The starting design was a 76-residue helical minibinder, modelled with its second and third helices lying against an ApeI dehydratase-like domain-containing protein from Cellvibrio. All structures and effects described here came from computation, not from experiment.

Target sequence: MNSSERLAQLRNQFSSTHWPRIDALHCREQQCVIDLFIGSDMHWLEGHFPQQPVVAGVVQTHWAGELAKYLFATGDECIRIDNLKFQQVILPGQSLQLTLDYSTGTTTAVKFRYSRDDTLFSEGKLVFNPPAASSDL

Starting design: SEKLIKKIKEEEEKIARRVGIDSEEFKAFVEWAIKEALYIFERFGGMSEEKFIELVKYFLEQAVEEYREIRRRRRR

On the binder's second helix, Phe29 met target His48, Trp32 covered target Trp44, Ala56 and Val59, and Phe44 shared a backbone hydrogen bond with target Cys78. On the third, Phe59 lay among target Gly57, Val58, Thr61, Leu84 and Phe86. Each step made replacements in the template, meaning the best design so far. Residues are the binder's unless marked as the target's.

With p.Arg43Lys + p.Phe59Ala in place, predicted binding was weaker than for the template. The variant could not be placed reliably, so its contacts were unknown. Lysine kept the charge with which Arg43 had paired with target Glu66, whereas alanine removed an entire packed ring, the likelier cause.

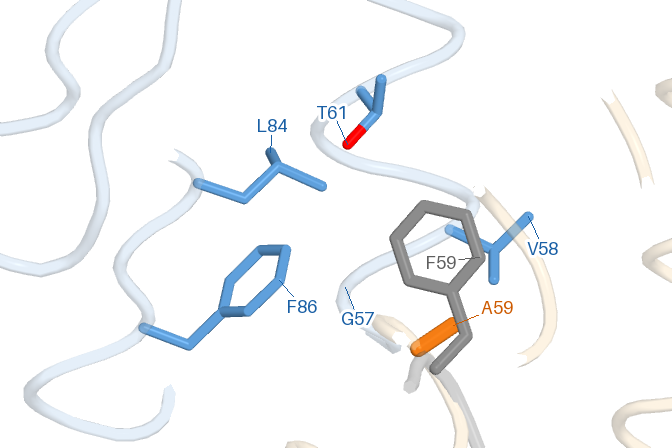
The p.Phe59Ala site with target Val58, Thr61 and Phe86, showing the old side chain in gray, the new in orange and target residues in blue. Each close-up shows one of several predicted models, with close polar atoms joined by dashes; the text counts only contacts that most of the models share.

As I read the prediction, p.Phe59Arg + p.Glu69Gln was a loss for binding. Again no dependable pose emerged. Glu69 had made no steady contact, so I suspected the cost of putting a charge into the largely nonpolar site of Phe59.

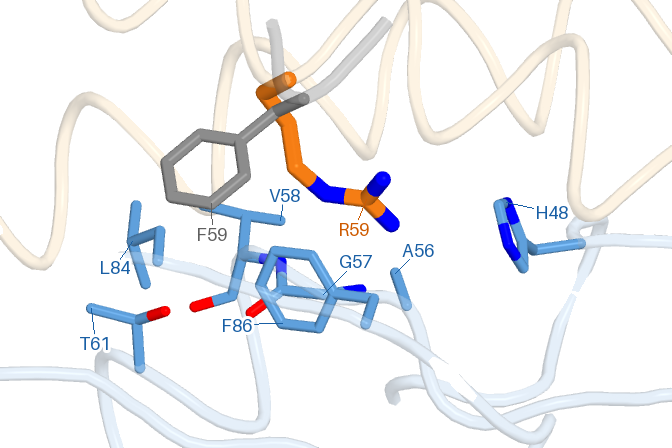
The p.Phe59Arg variant laid onto the earlier pose, near target Val58, Leu84 and Phe86.

The pair p.Glu69Asn + p.Arg73Asn had essentially no effect on computed binding. Of these third-helix residues, only Arg73 had brushed target Gln88 and Val89, and neither asparagine made a lasting contact. There was apparently little to lose.

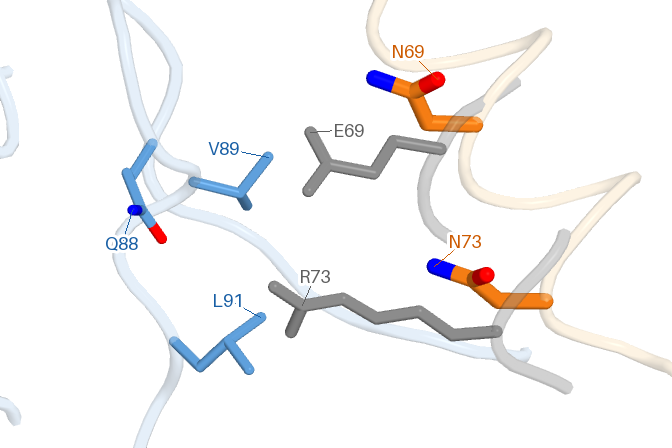
The p.Glu69Asn + p.Arg73Asn sites with target Gln88, Val89 and Leu91.

With p.Glu36Asn + p.Ile40Glu in the second helix, modelled binding stayed about the same. Asn36 kept target Trp44 and added target Val58, while Glu40 hydrogen-bonded to target His62. Trp32, however, left target Trp44, perhaps offsetting these gains.

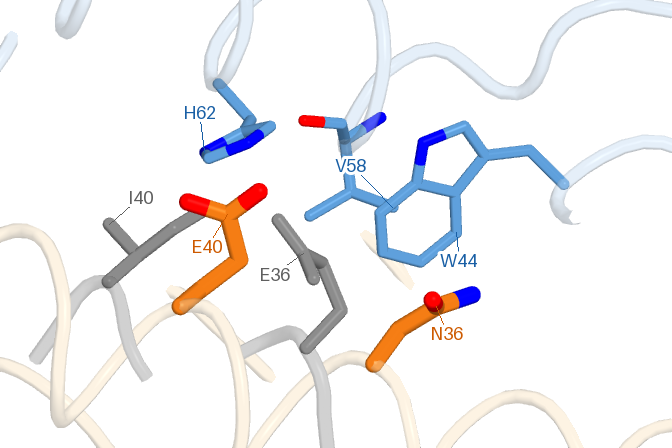
The p.Glu36Asn + p.Ile40Glu sites with target Trp44, Val58 and His62.

To my eye, p.Val30Ile + p.Trp32Phe was a non-event for predicted binding. Position 30 stayed out of the interface. Phe32 held target Trp44 and exchanged target Ala56 and Val59 for target His48, suggesting that a smaller aromatic ring could serve.

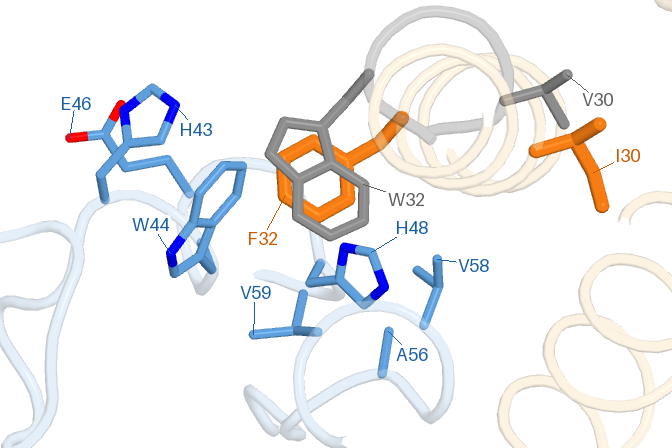
The p.Val30Ile + p.Trp32Phe sites with target Trp44, His48 and Val59.

The replacements p.Glu66Gln + p.Arg74His left expected binding about level. Gln66 preserved the hydrogen bond to target His48, though not the packing with target Val89, and His74, like the arginine, hydrogen-bonded to target Gln51. These polar roles seemed transferable.

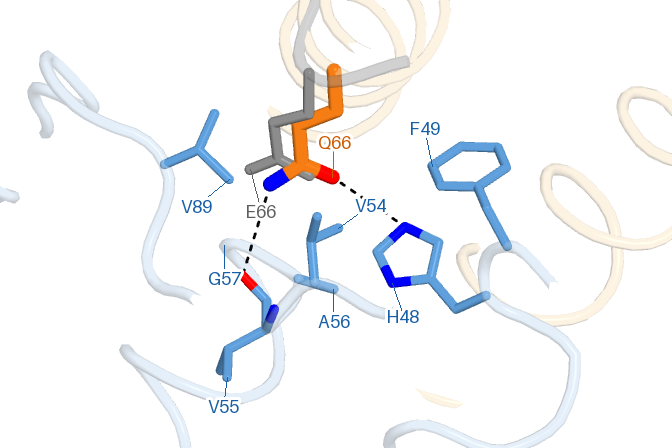
The p.Glu66Gln site with target His48 and Val89.

With p.Tyr39Asn + p.Ile70Met in place, computed binding was weaker. Tyr39 had only grazed target His62, while Ile70 had rested against target Gln52 and Val54. Flexible methionine may have fitted less well than branched isoleucine, but without a trustworthy pose the cause remained open.

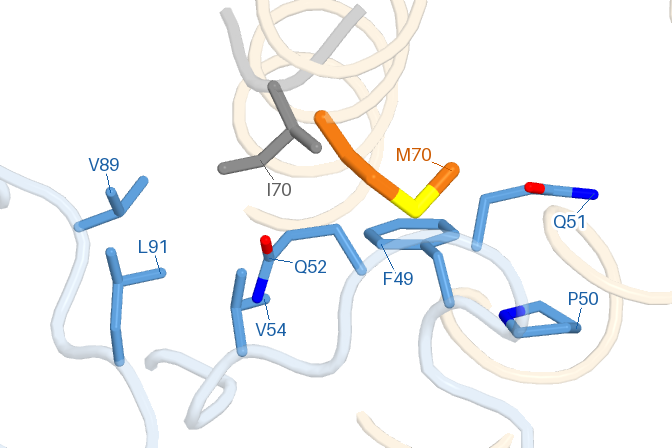
The p.Ile70Met variant laid onto the earlier pose, near target Phe49, Gln52 and Val54.

The way I saw it, p.Ala28Glu + p.Ala33Val was a large gain for predicted binding. Neither second-helix alanine had made steady contact. Now Val33 reached target Val58, as did Glu36, and Phe29 picked up target Ala56, while Glu28 merely skimmed target His48. Valine plausibly filled a hydrophobic gap, though this step could not divide the credit. The variant became the template.

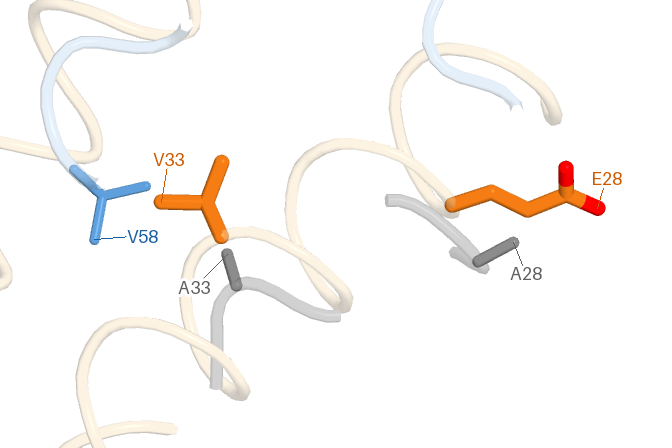
The p.Ala28Glu + p.Ala33Val sites with target Val58.

The pair p.Trp32Arg + p.Met47Glu greatly weakened modelled binding. Trp32 had covered target His48, Ala56 and Val59, and Met47, in a loop, had lain along target Ile79 and Arg80. No reliable pose was found, but charged side chains probably made poor substitutes for this hydrophobic packing.

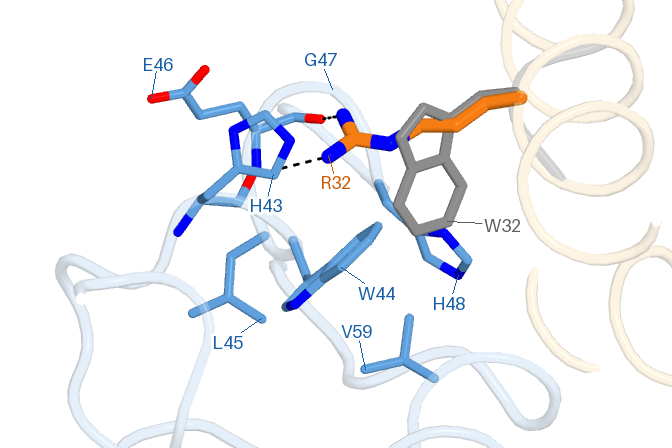
The p.Trp32Arg site with target Trp44, His48 and Val59.

With p.Phe29Met + p.Phe59Tyr in place, predicted binding was far weaker than for the template. Met29 kept target His48 and Phe49 but lost target Ala56. Tyr59 retained the ring's neighbours and hydrogen-bonded to target Thr61, yet Val33 came off target Val58. Making room for the hydroxyl may have cost more than its bond returned.

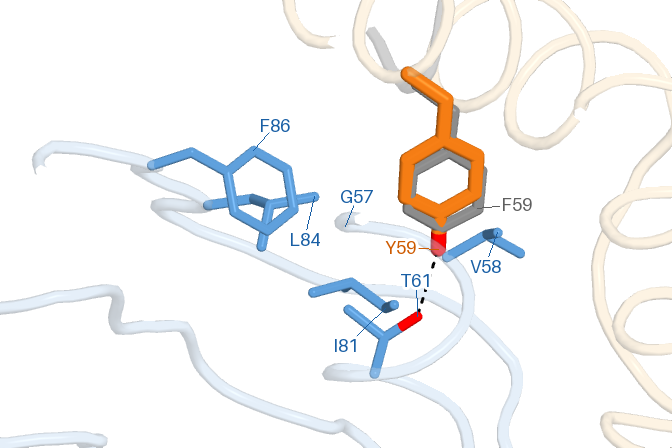
The p.Phe59Tyr site with target Val58, Thr61 and Phe86.

I read p.Trp32Val + p.Glu36Asp as a heavy loss for computed binding. Val32 scarcely reached the target loop from Glu46 to His48 and gave up the tryptophan's packing, although Asp36 held target Val58 and added target Trp44. Since phenylalanine had been tolerated, position 32 seemed to need an aromatic face.

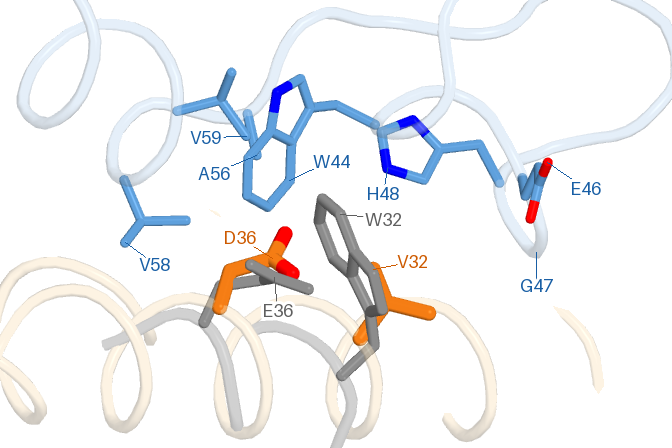
The p.Trp32Val + p.Glu36Asp sites with target Trp44, His48 and Val58.

The replacements p.Glu25Lys + p.Gly45Tyr sharply weakened expected binding. Lys25 lost the glutamate's contact with target Phe49, as did Ile70, and Tyr45 hardly met target Glu77. Glycine allows backbone angles that other residues resist, so the binder's loop may also have been strained.

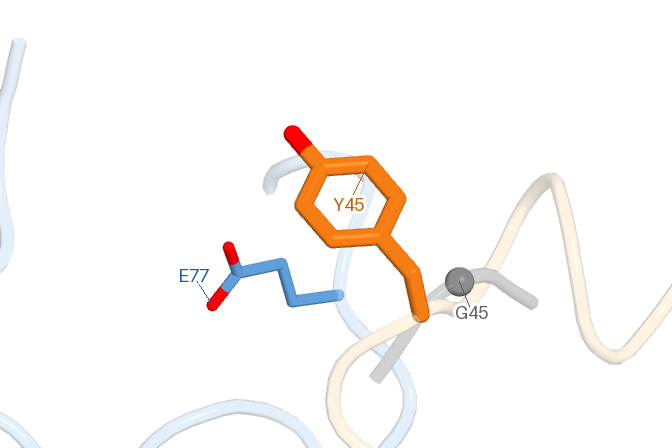
The p.Gly45Tyr site with target Glu77.

With p.Phe29Asp + p.Ile70Leu in place, modelled binding was much weaker. Leu70 kept the isoleucine's partners, and Asp29 hydrogen-bonded to target His48 but no longer reached target Ala56. Val33 also parted from target Val58. Stripping water from a carboxylate where a ring had sat was one possible cost.

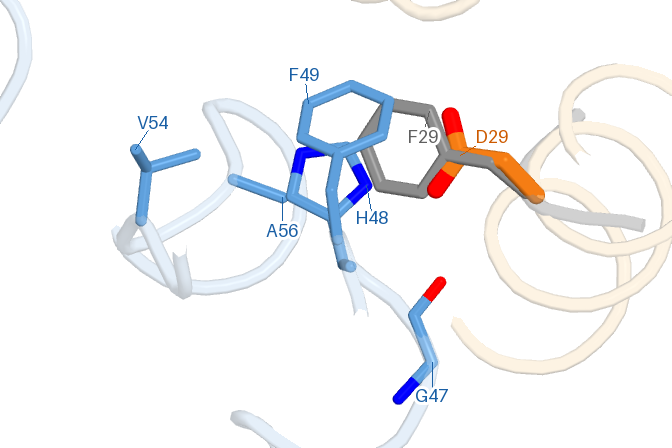
The p.Phe29Asp site with target His48, Phe49 and Ala56.

In my view, p.Val33Ala + p.Tyr58Glu was a loss for predicted binding. Ala33 fell almost out of reach of target Val58. Glu58 gave up the tyrosine's packing against target Leu84 and Phe86, and its hydrogen bond to that leucine's backbone. Both helices thus lost nonpolar contact, and either could have mattered.

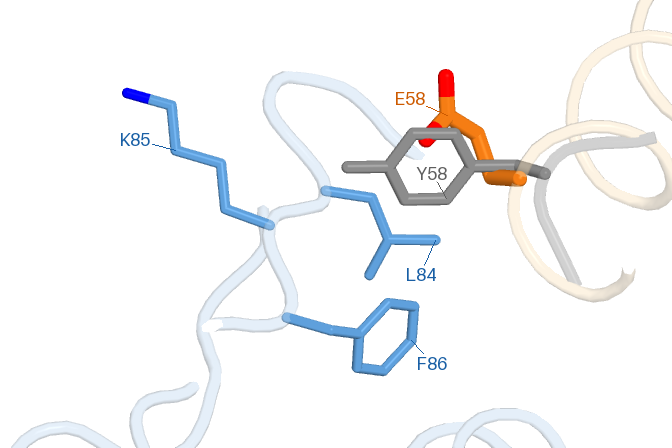
The p.Tyr58Glu site with target Leu84, Lys85 and Phe86.

The pair p.Glu36Arg + p.Ala37Ile weakened computed binding. Both new side chains pressed against target Val58, which Ala37 had only brushed, but Val33 lost it, and Phe29 left target His48 and Ala56. The added bulk may have displaced better contacts.

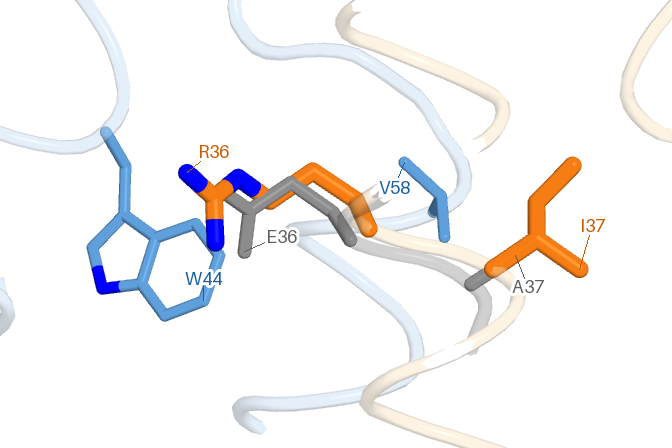
The p.Glu36Arg + p.Ala37Ile sites with target Trp44 and Val58.

With p.Phe59Arg + p.Ile70Tyr in place, expected binding fell far below the template's. The pose was too uncertain to interpret. Arginine again replaced a packed ring with a charge, and tyrosine may have been too large for the space beside target Phe49, Gln52 and Val54.

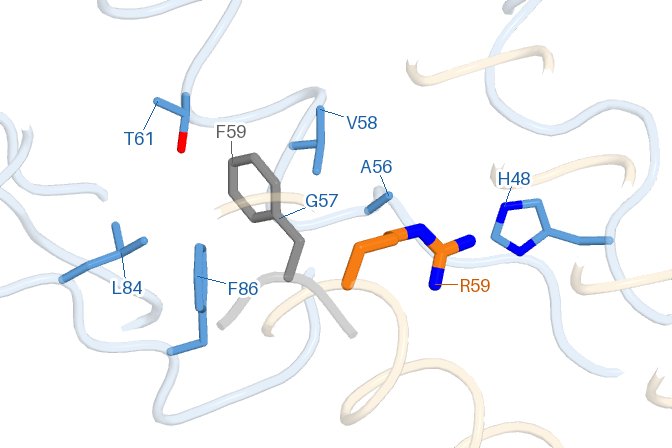
The p.Phe59Arg site with target Val58, Thr61 and Phe86.

I took p.Leu55Ala + p.Glu69Asp as a loss for modelled binding. Ala55 still met target Ile81 and Asp69 still met target Val89, though Arg73 left target Leu91. The shorter side chains perhaps buried less surface, but the contacts gave no clear explanation.

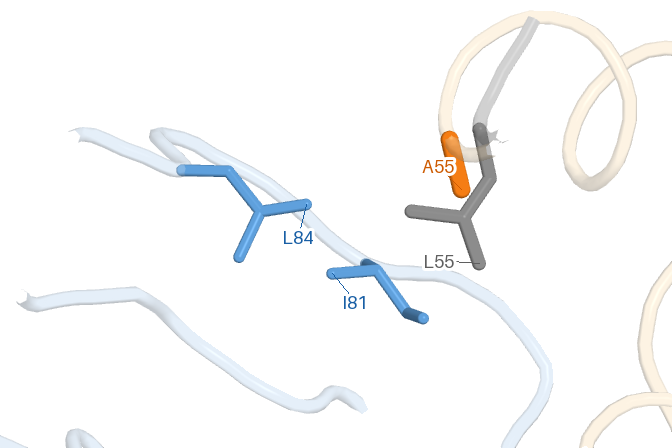
The p.Leu55Ala site with target Ile81 and Leu84.

The replacements p.Glu36Tyr + p.Tyr58Ile improved predicted binding. Where Glu36 had met only target Val58, Tyr36 also spread over target Leu45, Val59 and His62, hydrogen-bonding to the histidine. A ring with a polar tip seemed suited to this mixed surface. Ile58 lost a hydrogen bond but stayed against target Leu84 and Phe86. Phe29 and Trp32 left target His48, and Trp32 bonded to the backbone of target Glu46. Neither replacement was tested alone, and both entered the template.

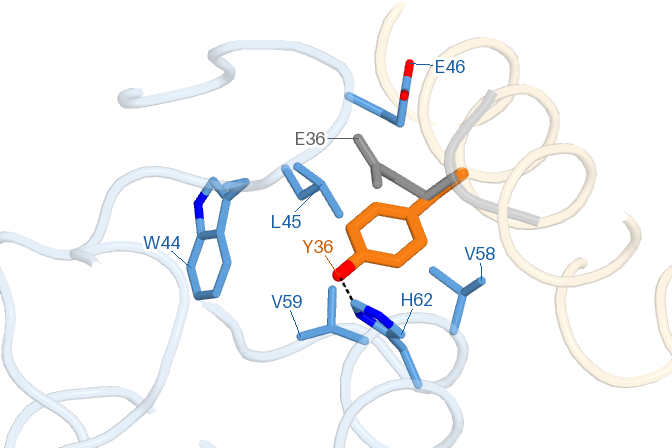
The p.Glu36Tyr site with target Leu45, Val58, Val59 and His62.

With p.Ile40Trp + p.Gln62Leu in place, computed binding was far weaker than for the new template. Trp40 stayed on target His62 but traded target Val58 for target Thr61, while Leu62 kept target Phe86 and added target Gly57. Tyr36 lost target Leu45, hinting that the bulky tryptophan disturbed its neighbour one helical turn away.

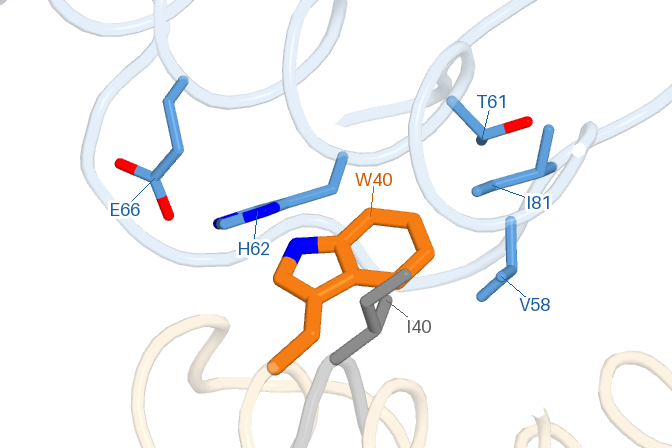
The p.Ile40Trp site with target Val58, Thr61 and His62.

The best design overall carried p.Ala28Glu + p.Ala33Val + p.Glu36Tyr + p.Tyr58Ile. It had a confidently modelled interface and was predicted to bind far better than the start.

Final design: SEKLIKKIKEEEEKIARRVGIDSEEFKEFVEWVIKYALYIFERFGGMSEEKFIELVKIFLEQAVEEYREIRRRRRR

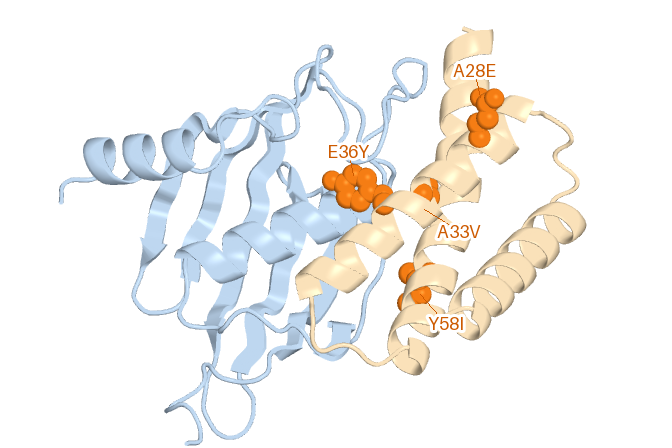
The whole final complex, with the target pale blue, the binder pale orange and side chains differing from the start as orange spheres.

The predictions favored hydrophobic packing around the target helix bearing Val58, Val59 and His62: valine at binder position 33, tyrosine at 36, a medium-sized side chain at 40 and phenylalanine at 59. Beside these, they favored aromatic rings at 29 and 32, substantial nonpolar side chains at 55 and 58 facing target Ile81, Leu84 and Phe86, and isoleucine at 70. Polar exchanges at 66, 73 and 74 made little difference in the starting design. They disfavored charge at 29, 32, 58 or 59, small residues at 32, 55 or 59, extra bulk at 37 or 40, and hydrogen bonds gained at the expense of packing. Because replacements came in pairs, each single-position preference remained an inference.